Amino acid swaps in a nanobody designed against leucine-responsive regulatory protein

Target, leucine-responsive regulatory protein: MSKEIKKMEKKRNKALDAIDIKILNELQRNGKISNIDLSKKVGLSPTPCLERVKRLEKQGVIMGYRALLNPELLDAPLLVIVEITLVRGKPDVFEEFNAAIQALEEIQECHLVSGDFDYLLKTRVADMAEYRKLLGTTLLRLPGVNDTRTYVVMEEVKQTNFLVLK

Starting nanobody, numbered sequentially along the chain: QVQLVESGGRLVQTGGSLRLSCAASGDTSNIYSMGWFRQAPGKEREFVAAIGWIDDYTYYADSVAGRFTISRDNAKNTVALQMNSLKPEDTAIYYCAAFKLLPGDRLKRYWGQGTQVTVSS

The two are predicted to dock like this:
């Protein structure tokens, strides 16, 4: 089998139809829904519904399923957002920072952003004392960190990963 | 703004000890933490140790834990690094670093010029 044939097969276009969209929306609301119940909700018999779900998973449209945890009940009620700016004039510093961040399980999100700073981080900790310790350890050990700005979240007004599909 | 000046770097034998000092001058208000990084020839600057300026939290890289001790003197705006059981791998330029707390809950890092430590076999 030539590499060209495998390349063509990988690029096969699988556009999402209206039933695929219904499946994705129901799974976003309840990832533990039974295939029988899901099929009823989207207007399919169970076999074609299951085949569509498996295709969506194989294609990577569905990246996985996760439990949603309540951090208030798990000793991590404090959400902290941090803006980070790296030093300029070191060509590899962004790659080094990215690699270092991947190793830190304490950091839930880290985004390279446009604007007046370079990265936006989110972390969850038990209290300010724990955050101050993490800040000192994380900041002093991360490559290239020159400037940070901390926002302590007073209230999580809305937090969702639900993606609106039409 | 704040100026950081390191001192105490020199040549020492393997197994020896050395004490580095860093003095902060100029605008020393609102120092949050001070510490040390090092850079060996051909390598990236790496974290060594840090101490909080208000709390007593100390942090050490795994490679130096148990051998190096960081301390501070807030009245003199100095930080010191006691380096024991030195190895050739500790050879580097050692840089003093500080974070200052600025308005808006911002931390900004400042660097010293560095002091050379060489550990011979």
């Amino acid at each position: 089998m030539s590499k060209e044939i495998k390349k063509m097969e990988k690029k096969r276009n699988k556009a999402l139809d209206a039933i695929d969209i219904k499946i994705l929306n129901e799974l976003q609301r309840n990832g533990k829904i039974s295939n029988i119940d899901l099929s009823k909700k989207v207007g399919l018999s169970p076999t074609p519904c299951l085949e569509r779900v498996k295709r969506l998973e194989k294609q990577g449209v569905i990246m996985g399923y996760r439990a949603l945890l309540n951090p208030e009940l798990l000793d991590a009620p404090l959400l902290v957002i941090v803006e980070i700016t790296l030093v300029r004039g070191k060509p590899d510093v962004f790659e080094e920072f990215n690699a270092a961040i991947q190793a830190l399980e304490e950091i839930q999100e880290c985004h390279l952003v446009s604007g007046d700073f370079d990265y936006l981080l989110k972390t969850r900790v038990a209290d300010m004392a724990e955050y101050r310790k993490l800040l000192g350890t994380t900041l002093l050990r991360l490559p290239g960190v020159n400037d940070t700005r901390t926002y302590v979240v007073m209230e999580e007004v809305k937090q969702t990963n639900f993606l609106v599909l039409k | 703004q704040v100026q950081l000046v390191e001192s105490g770097g020199r040549l020492v034998q393997t197994g020896g000890s050395l004490r580095l000092s860093c003095a902060a001058s100029g605008d020393t208000s609102n120092i949050y933490s001070m510490g040390w990084f090092r850079q060996a020839p051909g390598k990236e600057r790496e974290f060594v140790a840090a101490i909080g300026w208000i709390d007593d939290y100390t942090y050490y890289a795994d490679s130096v834990a148990g051998r190096f001790t960081i301390s501070r003197d807030n009245a003199k705006n100095t930080v010191a690094l006691q380096m024991n059981s030195l190895k050739p791998e500790d050879t580097a330029i050692y840089y003093c670093a500080a974070f200052k707390l600025l308005p808006g809950d911002r931390l900004k890092r400042y660097w010293g010029q560095g002091t050379q430590v060489t550990v011979s076999s």

All structures and outcomes below came from a computational model and, though plausible, were not verified by measurement.

Mutant 1. With L107N, predicted target engagement was greatly reduced relative to the starting design, which remained the baseline. Leu107, in the binder's CDR3, had rested against target Leu135 and shared a backbone hydrogen bond with target Thr148. The mutant could not be placed reliably on the target. Bringing a polar amide up to a hydrophobic surface was a plausible cause.

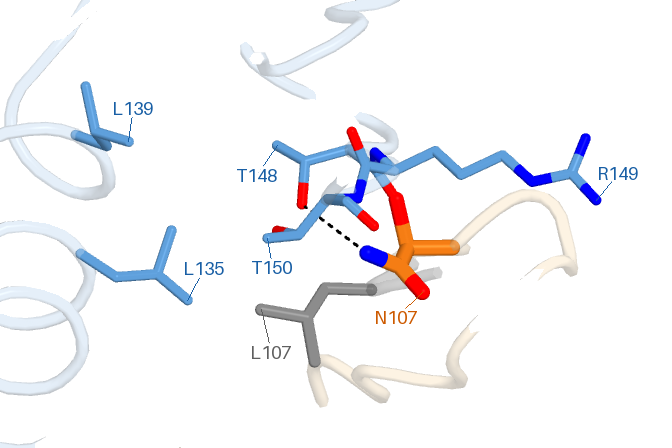
L107N near target Leu135 and Thr148, with the old side chain in gray, the new one in orange and target residues in blue. Dashes in these pictures mark polar contacts in a single prediction; the discussion ignores those that don't recur across predictions.

Mutant 2. The complex bearing Y59P was predicted to be much tighter, and this mutant became the baseline. In the binder's CDR2, Tyr59 had leaned on target Thr137, whereas proline only grazed target Gly136 and Arg141. The new contacts arose in the binder's framework, where Phe37 met target Arg141 and Pro143, and Arg45 also reached Pro143. Removing the bulky ring may have let the nanobody settle more comfortably against this helix.

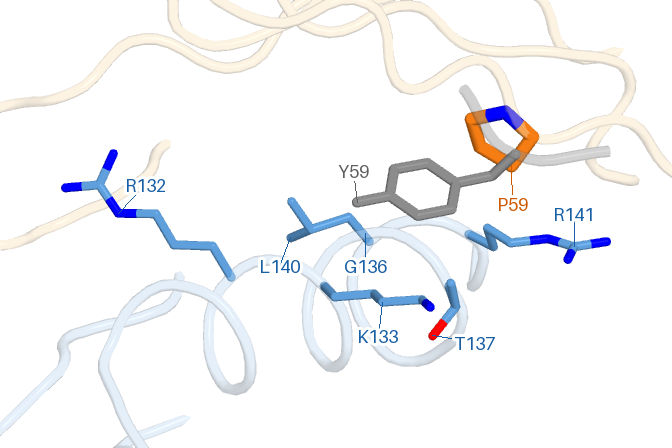
Y59P beside target Gly136, Thr137 and Arg141.

Mutant 3. Given Y57I, predicted binding stayed about level, and the baseline was kept. Tyr57 in the binder's CDR2 had covered target Gly136 and Thr137. Isoleucine shifted to target Lys133 and Gly136, while binder Pro59 took up Thr137. The recently gained framework contacts of Phe37 and Arg45 disappeared with no evident net cost, suggesting that they were replaceable.

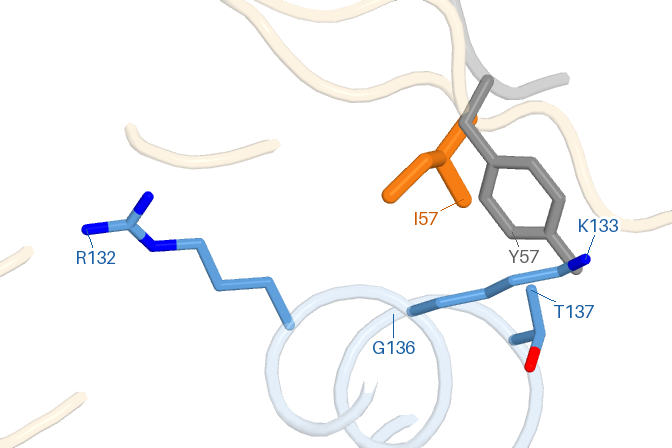
Y57I beside target Lys133, Gly136 and Thr137.

Mutant 4. The computed effect of P59Y, F99L and L107A on binding was strongly unfavorable, and the swaps were discarded. In the baseline, CDR3 residues Phe99 and Leu107 both lay against target Leu140. This mutant shrank both and restored the tyrosine whose removal had helped. No dependable structure of the complex emerged, and the loss could not be assigned to any one swap.

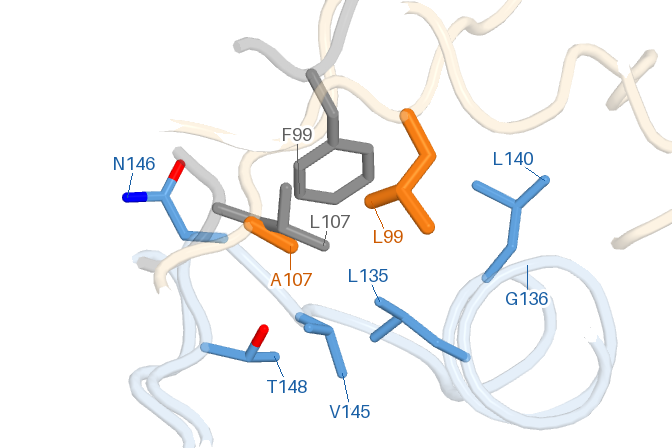
L107A and F99L near target Leu135, Leu140 and Thr148.

Mutant 5. In silico, D105G lowered affinity sharply, leaving the baseline unchanged. Asp105 in the binder's CDR3 had touched target Thr150 and paired with it backbone to backbone. Glycine can form the same hydrogen bond, yet the model found no convincing placement. Added loop flexibility or the lost side-chain contact may have made the pairing harder to hold.

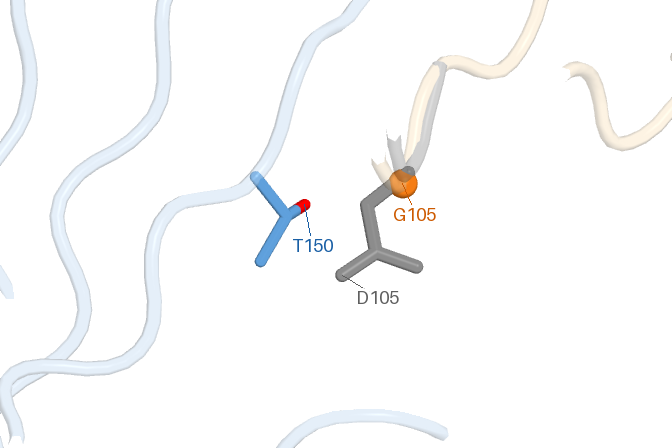
D105G next to target Thr150.

Mutant 6. Taken together, Y32W, D105N and R106H amounted to a large predicted loss for binding and were not kept. In CDR1, Tyr32 had contacted target Leu140, but tryptophan lay against target Arg132 and Leu135 instead. Binder Asn105 kept the backbone pairing with Thr150 and added a hydrogen bond. At CDR3 position 106, arginine's salt bridge to target Asp147 gave way to histidine hydrogen bonds with Asp147 and Arg149. Binder Asp55 gained a salt bridge to Arg132, while binder Phe37 and Glu44 lost contacts. This mixed exchange did not clearly explain so large a decline.

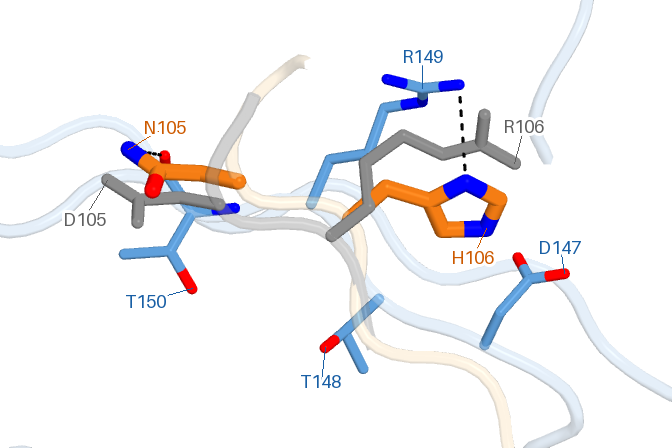
R106H and D105N along target Asp147, Arg149 and Thr150.

Mutant 7. Y57W with D105G greatly reduced predicted engagement, so the baseline stood. The swaps enlarged the binder's ring over target Gly136 and Thr137 and removed its side chain beside target Thr150. The resulting complex was too uncertain to interpret. Because D105G alone had done similar damage, the result said little about the tryptophan.

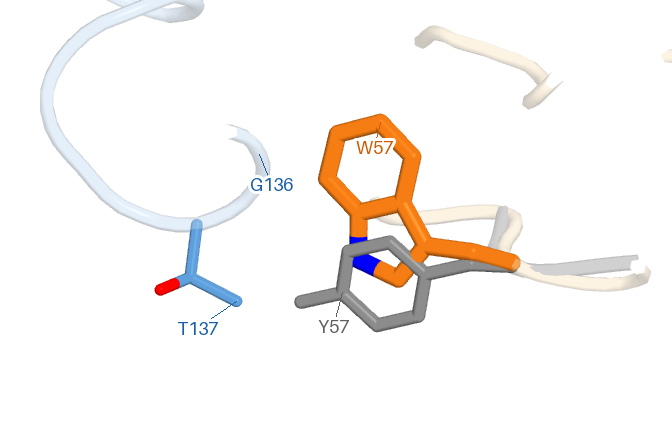
Y57W near target Gly136 and Thr137, overlaid on the baseline pose.

Mutant 8. The complex bearing R109D was predicted to be much looser, and the swap was dropped. Arg109 in the binder's CDR3 had hydrogen-bonded to the backbone of target Leu140, Leu142, Pro143 and Val145, while lying against Asn146 and pairing with its main chain. The mutant had no well-defined binding mode. Arginine's long, positive side chain suits a pocket of backbone carbonyls, which a short carboxylate would probably repel.

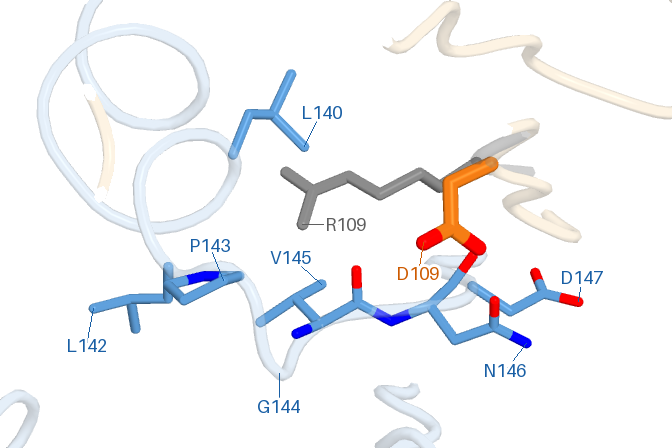
R109D near the target stretch from Leu140 to Asp147, overlaid on the baseline pose.

Mutant 9. Given R109N, predicted binding dropped steeply, and the baseline was retained. Asparagine is neutral and can donate hydrogen bonds, but it gave no reliable complex either. The negative charge of aspartate was therefore unlikely to be the whole problem. Reaching the target backbone from Leu140 to Val145 seemed to require arginine's length, its charge or both.

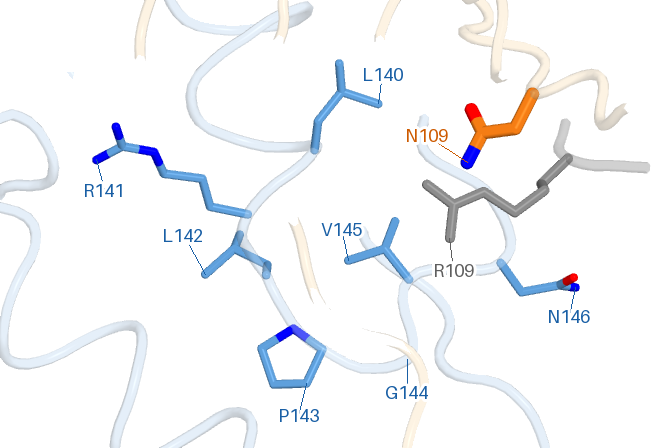
R109N facing the target stretch from Leu140 to Asn146.

Mutant 10. The modelled effect of D105Q and R106Y was strongly unfavorable, and neither was carried forward. Glutamine lengthened the binder residue beside target Thr150. Tyrosine replaced the arginine that had lain along target Arg149 and formed a salt bridge with Asp147. The binder's position became uncertain, possibly because either change disturbed the alignment of CDR3 with the target strand.

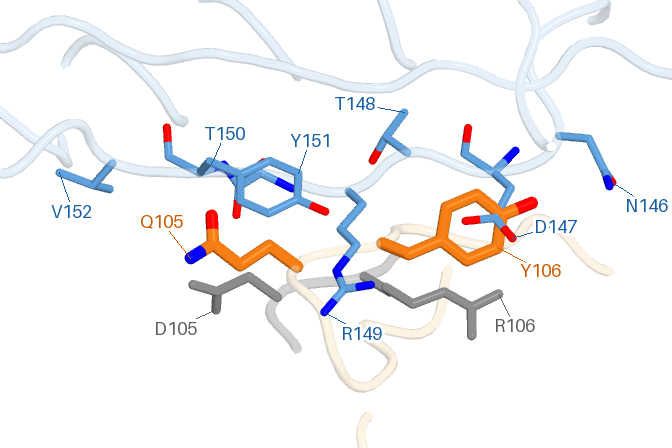
D105Q and R106Y along target Asp147 to Thr150, overlaid on the baseline pose.

Mutant 11. In silico, F99L, D105R and L107F lowered affinity substantially, so the baseline remained. The swaps exchanged the binder's aromatic and aliphatic side chains at target Leu140 and put a long cation beside target Thr150. No trustworthy arrangement was found. Crowding or the charge reversal could have contributed, but the effects were inseparable.

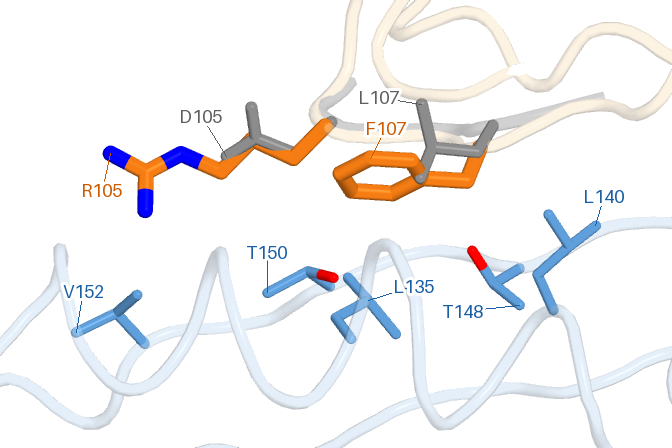
L107F and D105R near target Leu135, Leu140, Thr148 and Thr150.

Mutant 12. Y32L with R109S came out as a heavy predicted loss and was set aside. Leucine replaced the binder's CDR1 ring at target Leu140, and serine was presumably too short to reach the carbonyls that Arg109 had engaged. The model could not settle on a complex. Given the earlier results at 109, the serine alone might have accounted for this.

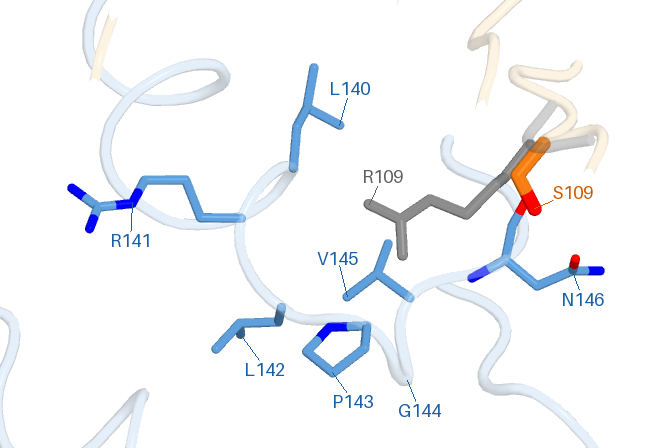
R109S near target Leu140 to Asn146, overlaid on the baseline pose.

Mutant 13. With R109I, predicted engagement was greatly reduced, and the baseline held. Isoleucine offered hydrophobic bulk near target Asn146 but no side-chain donor for the backbone from Leu140 to Val145. The binder again lacked a credible placement, supporting the inference that this site depended on arginine's polar tip.

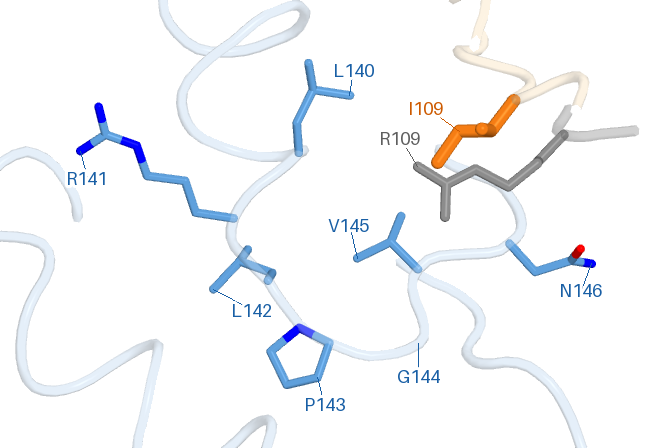
R109I facing target Leu140, Pro143, Val145 and Asn146.

Mutant 14. The complex bearing Y57W, P59T and L107G was predicted to be tighter, and all three swaps entered the baseline. Binder Trp57 covered target Gly136 and Thr137, as tyrosine had. Binder Thr59 improved on proline's glancing contact, meeting Thr137 and Arg141 and hydrogen-bonding to the latter. Gly107 gave up leucine's contact with target Leu140 but kept the backbone pairing with Thr148 and added a hydrogen bond to it. Binder Tyr32 gained contact with target Leu135 and hydrogen bonds to the backbone of Arg132 and Gly136, while the Phe37 and Arg45 contacts lapsed. No swap was isolated, but a hydrophobic side chain at 107 was evidently dispensable in this setting.

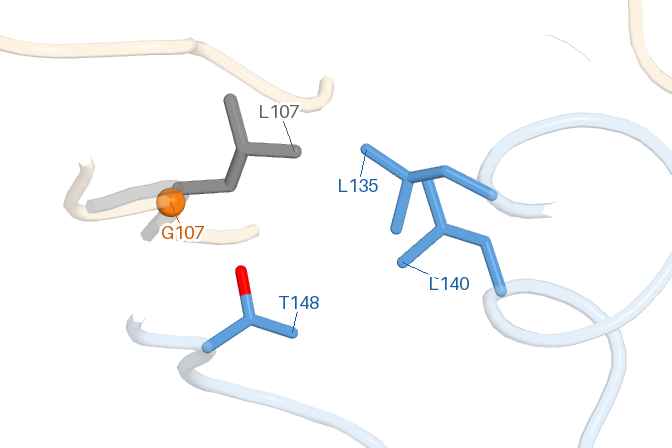
L107G near target Leu135, Leu140 and Thr148.

Mutant 15. Given F99Y, D105G and G107Y, predicted binding fell far below the new baseline, which was kept. Binder Tyr99 still met target Leu140 but lost phenylalanine's contact with Thr148. Gly105 retained only its backbone bond to target Thr150, and Tyr107 reached Leu135 but lost the extra hydrogen bond to Thr148. Binder Arg109 also released the Leu140 backbone. New salt bridges, from binder Glu44 to target Lys90 and binder Asp55 to target Arg132, did not make up for what appeared to be a poorer CDR3 fit.

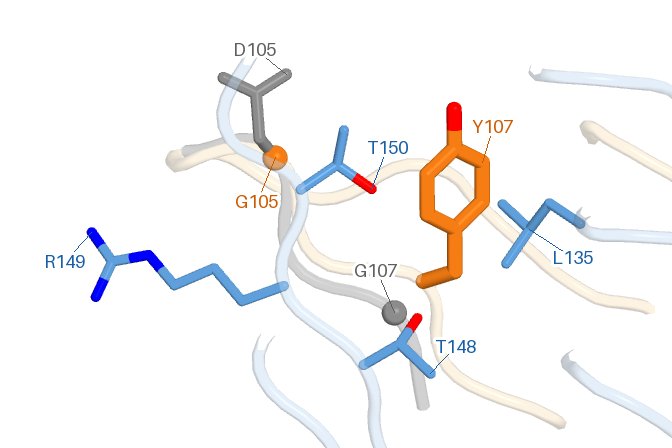
G107Y and D105G near target Leu135, Thr148 and Thr150.

Mutant 16. The computed effect of F99M was strongly unfavorable, and Phe99 stayed in the baseline. The binder's phenyl ring had spanned target Leu140 and Thr148, whereas methionine touched only Leu140. Elsewhere, binder Leu101 gained contact with target Leu135, and binder Glu44 lost contact with target Glu96. A rigid, unsubstituted ring probably filled the space between helix and strand better than a flexible chain.

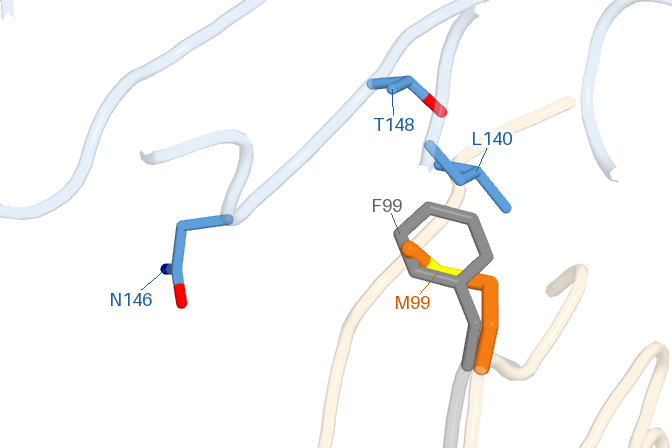
F99M near target Leu140, Asn146 and Thr148.

Mutant 17. In silico, Y32F and L101F raised affinity, and both were adopted. Binder Phe32 lost tyrosine's hydrogen bonds to the target backbone but lay against Arg132, Leu135, Gly136 and Leu140. In CDR3, Leu101 had only brushed target Arg132 and Leu135, whereas phenylalanine sat firmly on Leu135. Binder Asp55 gained a salt bridge to Arg132, while Glu44, Asp105 and Gly107 shed some contact. Better nonpolar coverage around Leu135 may have outweighed these losses, although neither swap was tested alone.

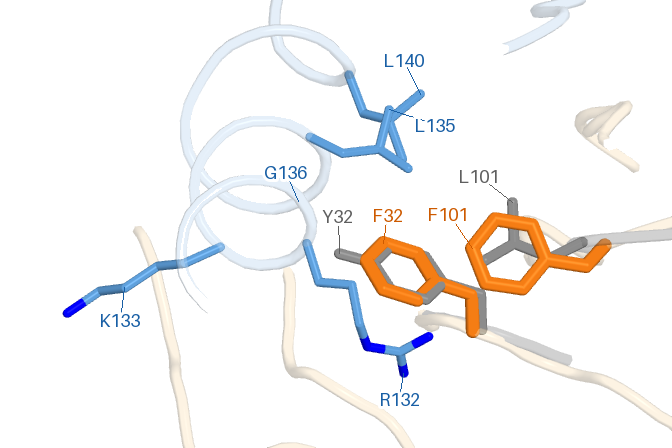
Y32F and L101F around target Arg132, Leu135, Gly136 and Leu140.

Mutant 17 was the best design overall, differing from the start by Y32F, Y57W, Y59T, L101F and L107G. It was predicted to bind far better than the starting nanobody, and its interface was modelled with confidence.

Final nanobody: QVQLVESGGRLVQTGGSLRLSCAASGDTSNIFSMGWFRQAPGKEREFVAAIGWIDDWTTYADSVAGRFTISRDNAKNTVALQMNSLKPEDTAIYYCAAFKFLPGDRGKRYWGQGTQVTVSS

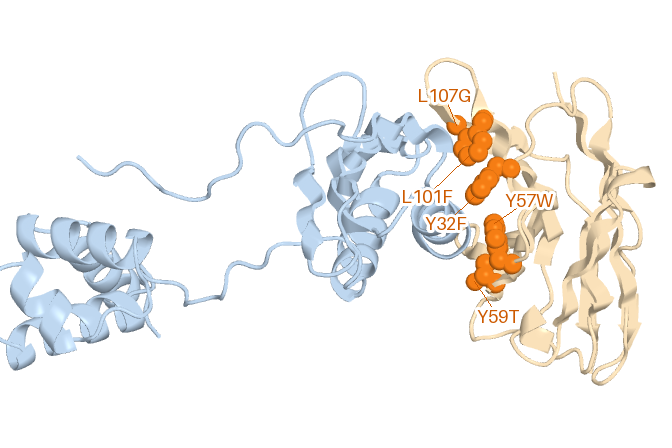
The whole final complex, with the target in pale blue, the binder in pale orange and side chains that differ from the start as orange spheres.

Overall, the predictions favored a binder whose CDR3 backbone paired with target Asn146, Thr148 and Thr150 through positions 109, 107 and 105. The clearest side-chain preference was arginine at 109, directed at the target's backbone carbonyls, where acidic, short polar and hydrophobic replacements all fared badly. Aspartate was favored at 105 and arginine at 106, beside target Arg149, although only D105G was tested alone and the final design lacked the Arg106 salt bridge. Position 107 accommodated leucine or glycine, but not asparagine.

Around target Leu135 and Leu140, the predictions favored nonpolar rings, with phenylalanine at binder positions 32, 99 and 101. The evidence was firmest at 99, where the ring also reached Thr148 and methionine was a poor substitute. Near target Thr137 and Arg141, they favored a compact residue at 59, proline or threonine, over tyrosine, with framework Phe47 lying against Arg141. Position 57 tolerated several large side chains. Binder Glu44 remained near the like charges of target Asp92 and Glu96, but was never varied. The changes to avoid were those that disturbed CDR3's hold on the target strand and the adjoining loop, a loss that salt bridges elsewhere did not offset in the predictions.